Interviewer: The target is a DUF11 domain-containing protein from Moraxella: MTVSPPQTPQQGSSAGIWSVVNAFIVQNINGQETLTPINADTTVKSGDTLEYQGLFTNNSPERVRSMEVTLSIADGLVLVGGIHPKFPHATIDGSRFTRSPIRANIGGQVQELPLSDYKALRWTLEDIGIGGTSVVKYRARLK

The starting nanobody, numbered sequentially along its chain, is: DVQLVESGGGLVQPGGSLRLSCAASESISGWLTMAWYRQGPGEQRELVAVIILGGLRFYADSVKGRFTISRDNAKNMVYLLMSNLRPEDTAVYYCNRKDKEPWGQGTQVTVSS

Predicted starting complex, target first:
């Protein structure tokens, strides 16, 4: 079985950038966190926590100075954490991206919006050397 | 009760293409996995393609590079685009939430000269 990448935009005409997304079930077994890869035979249930990892490999003959990648959080998932690299930009309305954690003025006080409001995460990946791979991650609960 | 209705099958010559559709009677946006299966004459039902919420797709080795699974959660639809069809692809095709009852009636694909 071959994994296809998600809806991740690529910066510029980066013909040499290879991308893939993998997903894992996150379980706590005997006090130890275990990541089990999701494949065609995997069964998951409502309420399970999943980790999505986007891998971006520079297979071009040149260094990539900067690349913007966006991972959407599908309607059936709720973002719960595990965000890496930290402090990506994020959107709650699907269009306007703001550096996370997103804050709003609620009742005269600035408060962080819950992660459950987030619809997508956007990272700027820098200095990806020839043959180098960068990884972005997040965790979401299946509704 | 969830109902799944497959359509788009037919008779096609080797090398041809078909697009199968699967309509669900309720929202699929919360369904992690949707899959296409097929069953040839006298054979067991086999998994052909899987799409996971968040955009991951898996294919049986026999169809890699020729078939593409997709889903449109807003329309409650799952699709299978089949290209470069071969006689061994002849089967009844079913969509499903990964081997769960109930199954639909399926849609027949016949690849013959």
């Amino acid at each position: 079985m071959t994994v296809s990448p998600p809806q991740t935009p690529q910066q510029g005409s980066s013909a040499g950038i290879w991308s893939v997304v993998n997903a894992f079930i996150v379980q706590n077994i005997n006090g130890q966190e275990t990541l089990t890869p999701i494949n065609a035979d995997t069964t998951v249930k409502s309420g399970d926590t999943l980790e999505y990892q986007g891998l971006f490999t520079n297979n071009s003959p040149e260094r990539v100075r900067s690349m913007e990648v966006t991972l959407s959080i599908a309607d059936g998932l709720v973002l719960v954490g595990g965000i890496h690299p930290k402090f990506p930009h994020a959107t709650i309305d699907g269009s306007r991206f703001t550096r996370s954690p997103i804050r709003a003025n609620i009742g005269g006080q600035v408060q962080e919006l819950p992660l459950s409001d987030y619809k997508a995460l956007r990272w700027t990946l820098e200095d990806i050397g020839i043959g180098g791979t960068s990884v972005v991650k997040y965790r979401a609960r299946l509704k | 009760d969830v109902q799944l209705v497959e359509s788009g099958g037919g008779l096609v010559q080797p090398g041809g293409s078909l697009r199968l559709s699967c309509a669900a009677s309720e929202s699929i946006s919360g369904w992690l996995t949707m899959a296409w299966y097929r069953q040839g004459p006298g054979e067991q039902r086999e998994l052909v393609a899987v799409i996971i919420l968040g955009g991951l797709r898996f294919y049986a080795d026999s169809v890699k590079g020729r078939f593409t699974i997709s889903r449109d959660n807003a329309k409650n639809m799952v699709y299978l685009l089949m290209s470069n069809l071969r006689p061994e692809d002849t089967a009844v095709y079913y969509c499903n939430r990964k081997d769960k009852e109930p199954w639909g009636q399926g849609t027949q694909v016949t690849v013959s000269s």

Designer: Every structure and binding outcome discussed here is computed rather than measured.

Interviewer: What does Phe58→Asp do in the binder's CDR2?

Designer: It is predicted to weaken binding. Phe58 rests against the target's Met1, Val3, Asn39 and Ala40, and with aspartate the binder cannot be placed reliably. A short, charged side chain is probably a poor substitute for that broad ring. The starting design remains our reference, the best so far.

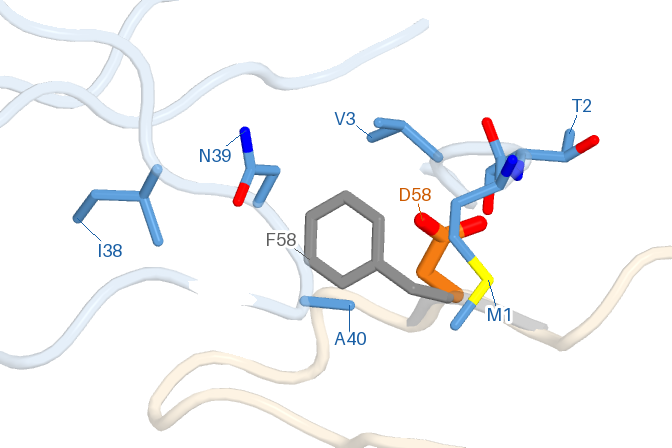
Phe58→Asp laid onto the reference pose, with the old side chain gray, the new one orange, and target residues including Met1, Val3, Asn39 and Ala40 blue. The close-ups each come from a single predicted structure, whose polar contacts are dashed; only those that persist from model to model count as bonds in the text.

Interviewer: What about Leu32→Asp in CDR1 together with Tyr59→Phe in CDR2?

Designer: The pair is expected to reduce affinity. Leu32 sits against the target's Val44 and Leu142, while Tyr59 only grazes its Met1 and Thr2. The new design has no dependable binding mode. I suspect the charge beside two hydrophobic residues, but this design alone cannot separate the swaps.

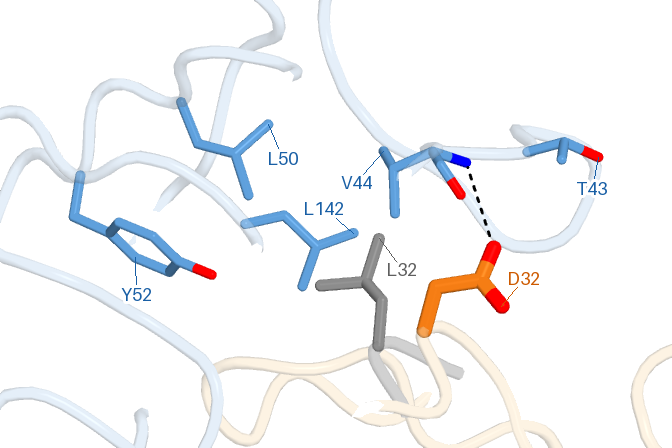
Leu32→Asp, with target residues including Val44, Leu50 and Leu142.

Interviewer: And Gly54→Glu in CDR2?

Designer: Predicted affinity is lower. Gly54 lightly brushes the target's Tyr52 and Ala74, and the binder's placement becomes uncertain with glutamate. This loop may have trouble accommodating a long side chain, or an acid near the target's Asp75.

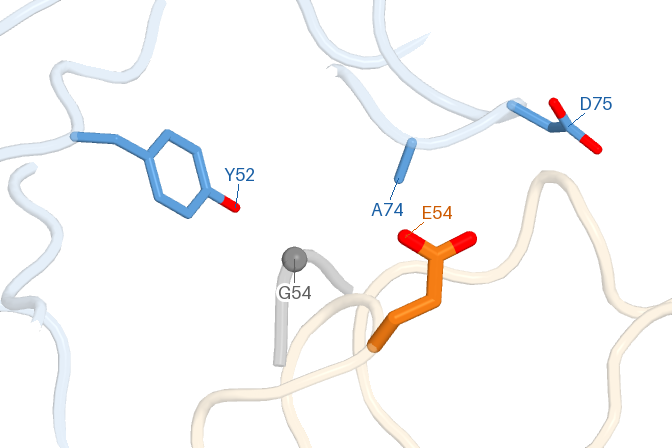
Gly54→Glu laid onto the reference pose, beside target Tyr52, Ala74 and Asp75.

Interviewer: How does Gly30→Ser in CDR1 fare?

Designer: Predicted affinity is about the same. Glycine hardly reaches the target's Gly76, Leu142 and Lys143, whereas serine settles against Lys143. That small contact seems to add little, and the swap is not kept.

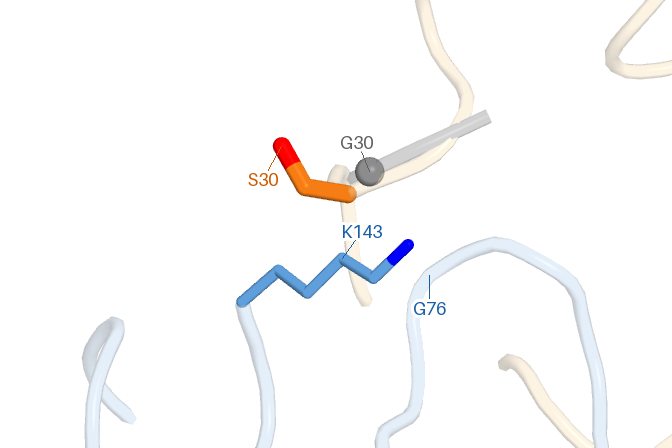
Gly30→Ser, with target Gly76 and Lys143.

Interviewer: Suppose CDR1 takes both Gly30→Pro and Leu32→Val.

Designer: That is expected to hurt, and no trustworthy arrangement of the complex emerges. Proline restricts a backbone that glycine leaves flexible, and the shorter valine may not meet the target's Val44 and Leu142 as leucine does. Either swap, or both, could be responsible.

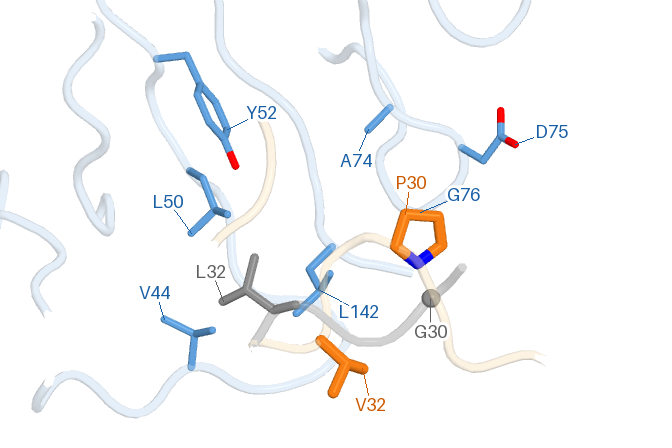
Gly30→Pro and Leu32→Val laid onto the reference pose, near target Val44, Gly76 and Leu142.

Interviewer: What happens with Phe58→Ile?

Designer: It is predicted to impair binding. Isoleucine is hydrophobic too, yet the binder no longer docks convincingly. Since aspartate also falls short here, I infer that the surface around the target's Asn39 and Ala40 prefers a flat aromatic ring, and that hydrophobicity alone is not enough.

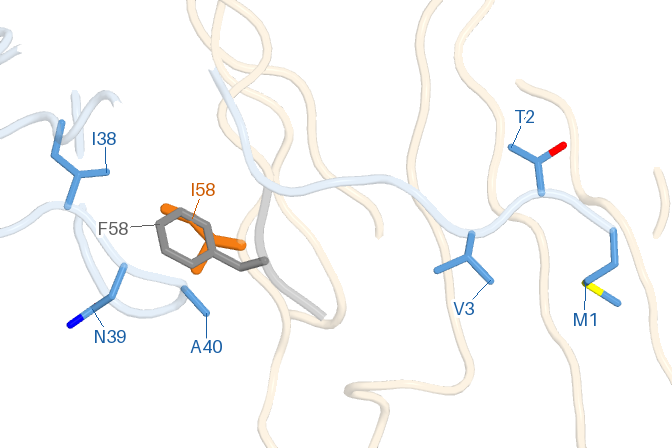
Phe58→Ile, with target residues including Met1, Val3, Asn39 and Ala40.

Interviewer: And Tyr59→Phe by itself?

Designer: Predicted binding is essentially unchanged, so the reference stays. Without the hydroxyl, the faint contacts with the target's Met1 and Thr2 fade, and binder Leu56 leaves target Asn22, at no apparent cost. This points to Leu32→Asp as the damaging half of the earlier pair.

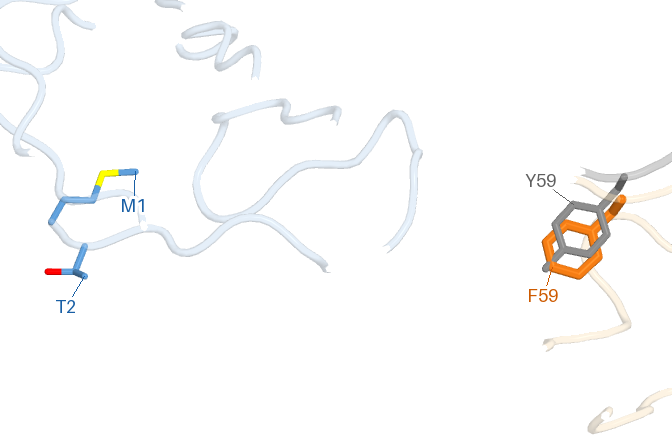
Tyr59→Phe, with target Met1 and Thr2.

Interviewer: What about Leu53→Phe in CDR2 with Lys98→Gln in CDR3?

Designer: Together they are predicted to weaken binding. Leu53 lies against the target's Ala74, Gly76 and Leu77, and its backbone hydrogen-bonds to target Tyr52. Lys98 hydrogen-bonds to the backbone of the target's Ala40 and Thr42 and touches its Asp41. The new complex is too uncertain to read. The ring may crowd its site, or the positive charge may be missed beside Asp41, but neither effect is isolated.

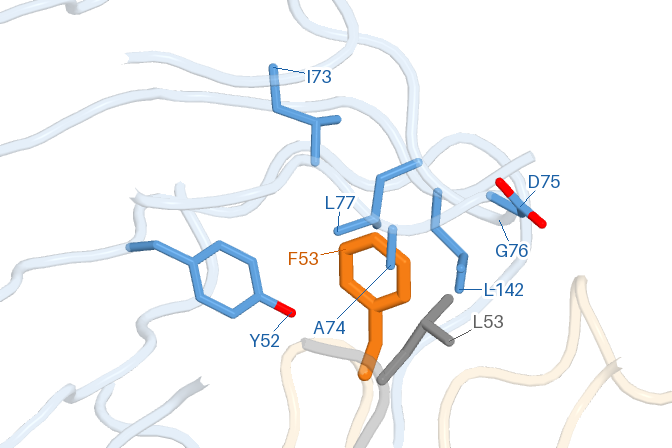
Leu53→Phe laid onto the reference pose, near target Tyr52, Ala74, Gly76 and Leu77.

Interviewer: How does Leu32→Pro fare?

Designer: It is expected to enhance affinity, and this design becomes the reference. Proline keeps leucine's nonpolar contacts with the target's Val44 and Leu142, while the binder shifts and its Leu56 reaches target Ile38. The benefit may come from a stiffer CDR1 or from that altered seating.

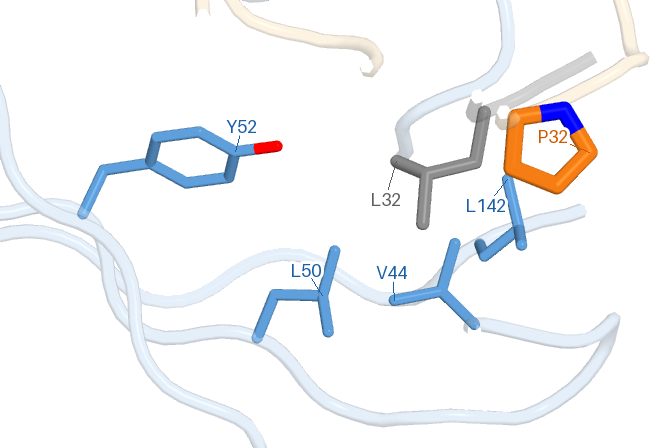
Leu32→Pro, with target Val44, Leu50, Tyr52 and Leu142.

Interviewer: With Pro32 in the binder, what does Arg57→Pro in CDR2 do?

Designer: Predicted affinity is much lower. Arginine lies along the target's Gln7 and Thr8, and with proline the binder finds no reliable position. Removing the long side chain while constraining the backbone may unsettle this version of CDR2.

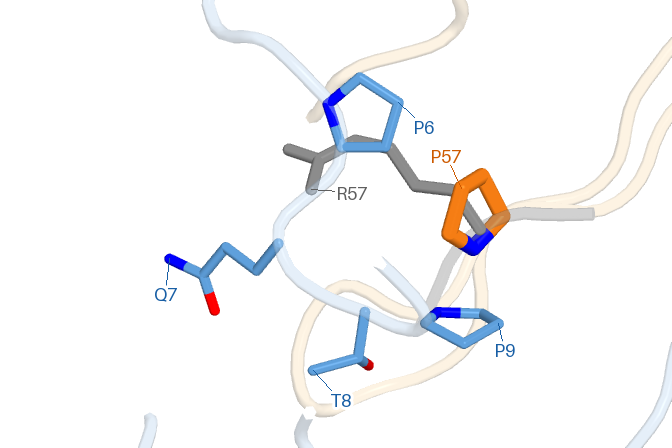
Arg57→Pro, with target Pro6, Gln7, Thr8 and Pro9.

Interviewer: And Gly30→Tyr?

Designer: It is expected to make little difference. Gly30 has no consistent partner in this reference. Tyrosine leans on the target's Gly76 and Lys143, and binder Arg57 gains a hydrogen bond to target Gln7. As with serine, added contact here brings no clear benefit, so glycine stays.

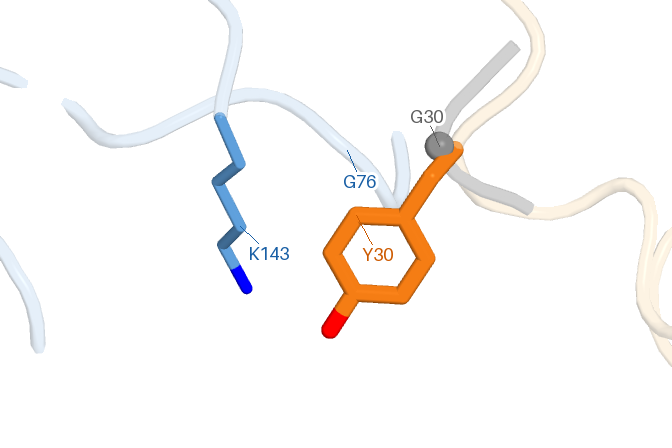
Gly30→Tyr, with target Gly76 and Lys143.

Interviewer: What comes of combining Gly54→Asp and Phe58→Tyr?

Designer: Predicted affinity stays roughly level, and neither swap is kept. Asp54 meets target Ala74 more fully than glycine does, but sits near the negative charge of target Asp75. Tyr58 keeps the ring against the target's Asn39 and Ala40, and also touches its Ile38 and hydrogen-bonds to that residue's backbone. Elsewhere, binder Ile52 gains target Val44, while binder Leu53 loses its hydrogen bond and Leu56 loses target Val21. Gains and losses may cancel.

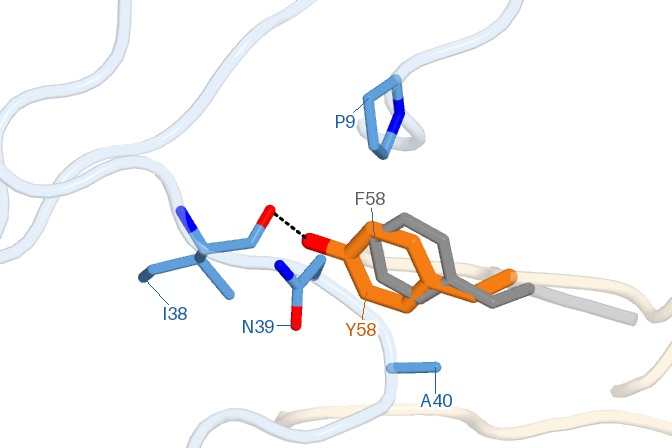
Phe58→Tyr, with target Pro9, Ile38, Asn39 and Ala40.

Interviewer: What about Gly55→Asp with Arg57→Pro, both in CDR2?

Designer: This pair is predicted to strengthen binding, and both swaps enter the reference. Gly55 only skims the target's Gln7 and Thr8, but in a shifted pose Asp55 hydrogen-bonds to target Tyr52 and nestles against it and Ala74. Pro57 gives up arginine's contacts and just brushes target Ser4. Binder Ile52 gains target Val44, and Phe58 gains target Val3 and Ile38, although Leu53's hydrogen bond and Leu56's contact with target Val21 are lost.

Since Arg57→Pro alone is expected to hurt badly, Asp55 appears to make the difference, perhaps by anchoring an arrangement that accommodates proline. Whether Asp55 would help without Pro57 is unknown.

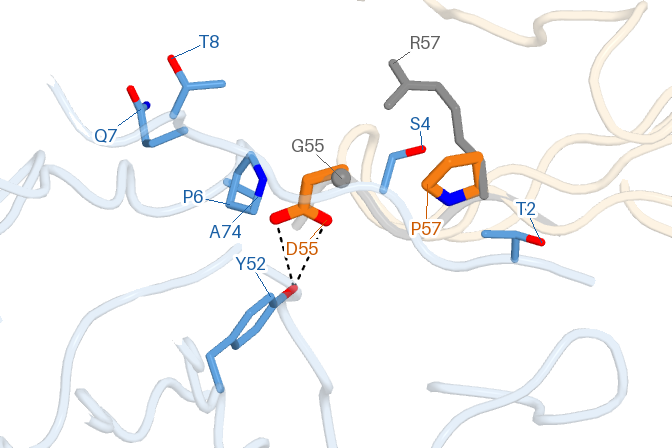
Gly55→Asp and Arg57→Pro, with target residues including Ser4, Gln7, Thr8, Tyr52 and Ala74.

Interviewer: How does Pro32→Asp fare on that reference?

Designer: It is expected to reduce affinity sharply. Aspartate hydrogen-bonds to the backbone of target Val44 but gives up proline's nonpolar contacts with Val44 and Leu142. Binder Ile52 also loses Val44, and Leu53 loses target Leu77. The hydrogen bond probably cannot repay the cost of putting a charge on this hydrophobic patch.

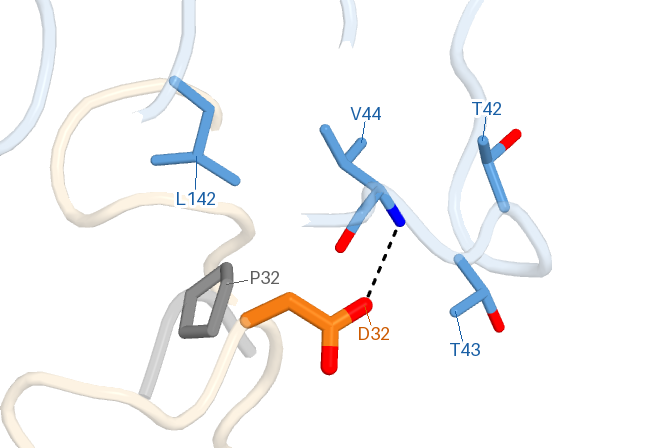
Pro32→Asp, with target Thr42, Thr43, Val44 and Leu142.

Interviewer: And Gly54→Glu on the same reference?

Designer: It is predicted to improve binding, and it is kept. Gly54 has no stable contact here, whereas glutamate lies against the target's Ala74 and Asp75. The binder shifts, bringing its Val50 onto target Ala40 and Pro57 onto target Thr8, while Pro32 leaves target Leu142 and Phe58 leaves target Val3.

Glu54 and Asp75 should repel, so the local contacts do not fully explain the gain. The same swap lowers predicted affinity in the starting design, which suggests that the intervening swaps change what this position can accept.

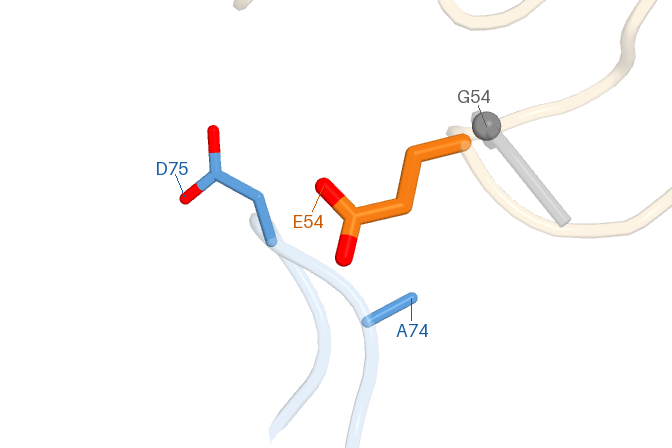
Gly54→Glu, with target Ala74 and Asp75.

Interviewer: What does Asp55→Phe do?

Designer: It is predicted to impair binding severely. Phenylalanine still touches the target's Tyr52 but cannot make aspartate's hydrogen bond. Binder Leu56 loses that tyrosine and Val50 loses target Ala40, although Pro32 regains target Leu142. A compact hydrogen-bond acceptor seems to suit this spot far better than a bulky ring.

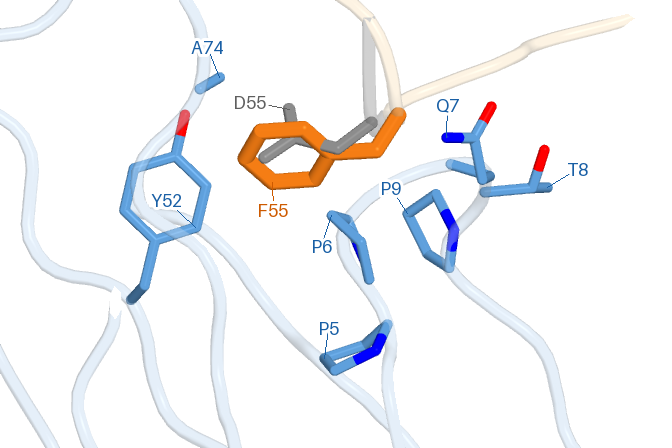
Asp55→Phe, with target residues including Gln7, Thr8, Tyr52 and Ala74.

Interviewer: Which design is best overall?

Designer: The one carrying Leu32→Pro, Gly54→Glu, Gly55→Asp and Arg57→Pro. Its predicted affinity is far higher than the starting design's, and its interface is modelled with confidence. Its sequence is: DVQLVESGGGLVQPGGSLRLSCAASESISGWPTMAWYRQGPGEQRELVAVIILEDLPFYADSVKGRFTISRDNAKNMVYLLMSNLRPEDTAVYYCNRKDKEPWGQGTQVTVSS

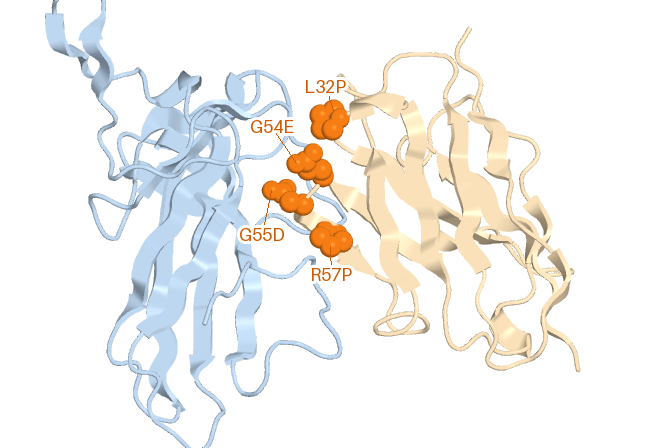
The whole final complex, with the target pale blue, the binder pale orange, and the side chains that differ from the start as orange spheres.

Interviewer: So what does this target want from a binder?

Designer: The predictions favor an interface carried mainly by CDR2. They favor a small hydrogen-bond acceptor, Asp55, facing target Tyr52, and an aromatic ring at binder position 58 over target Ile38, Asn39 and Ala40. Nonpolar side chains surround these: Val50 on target Ala40, Ile52 and CDR1's Pro32 on target Val44, Leu53 on target Leu77, and Leu56 on target Ala23, Ile38 and Tyr52. Binder Lys98 forms a salt bridge with target Asp41, and framework Asn73 hydrogen-bonds to target Asp75, though neither contribution is isolated.

The binder's Pro57 is favored only alongside Asp55, and Glu54 only with the other kept swaps, while extra contact from position 30 offers little. The predictions argue against aspartate at binder position 32, a bulky ring in place of Asp55, and giving up the aromatic ring at 58.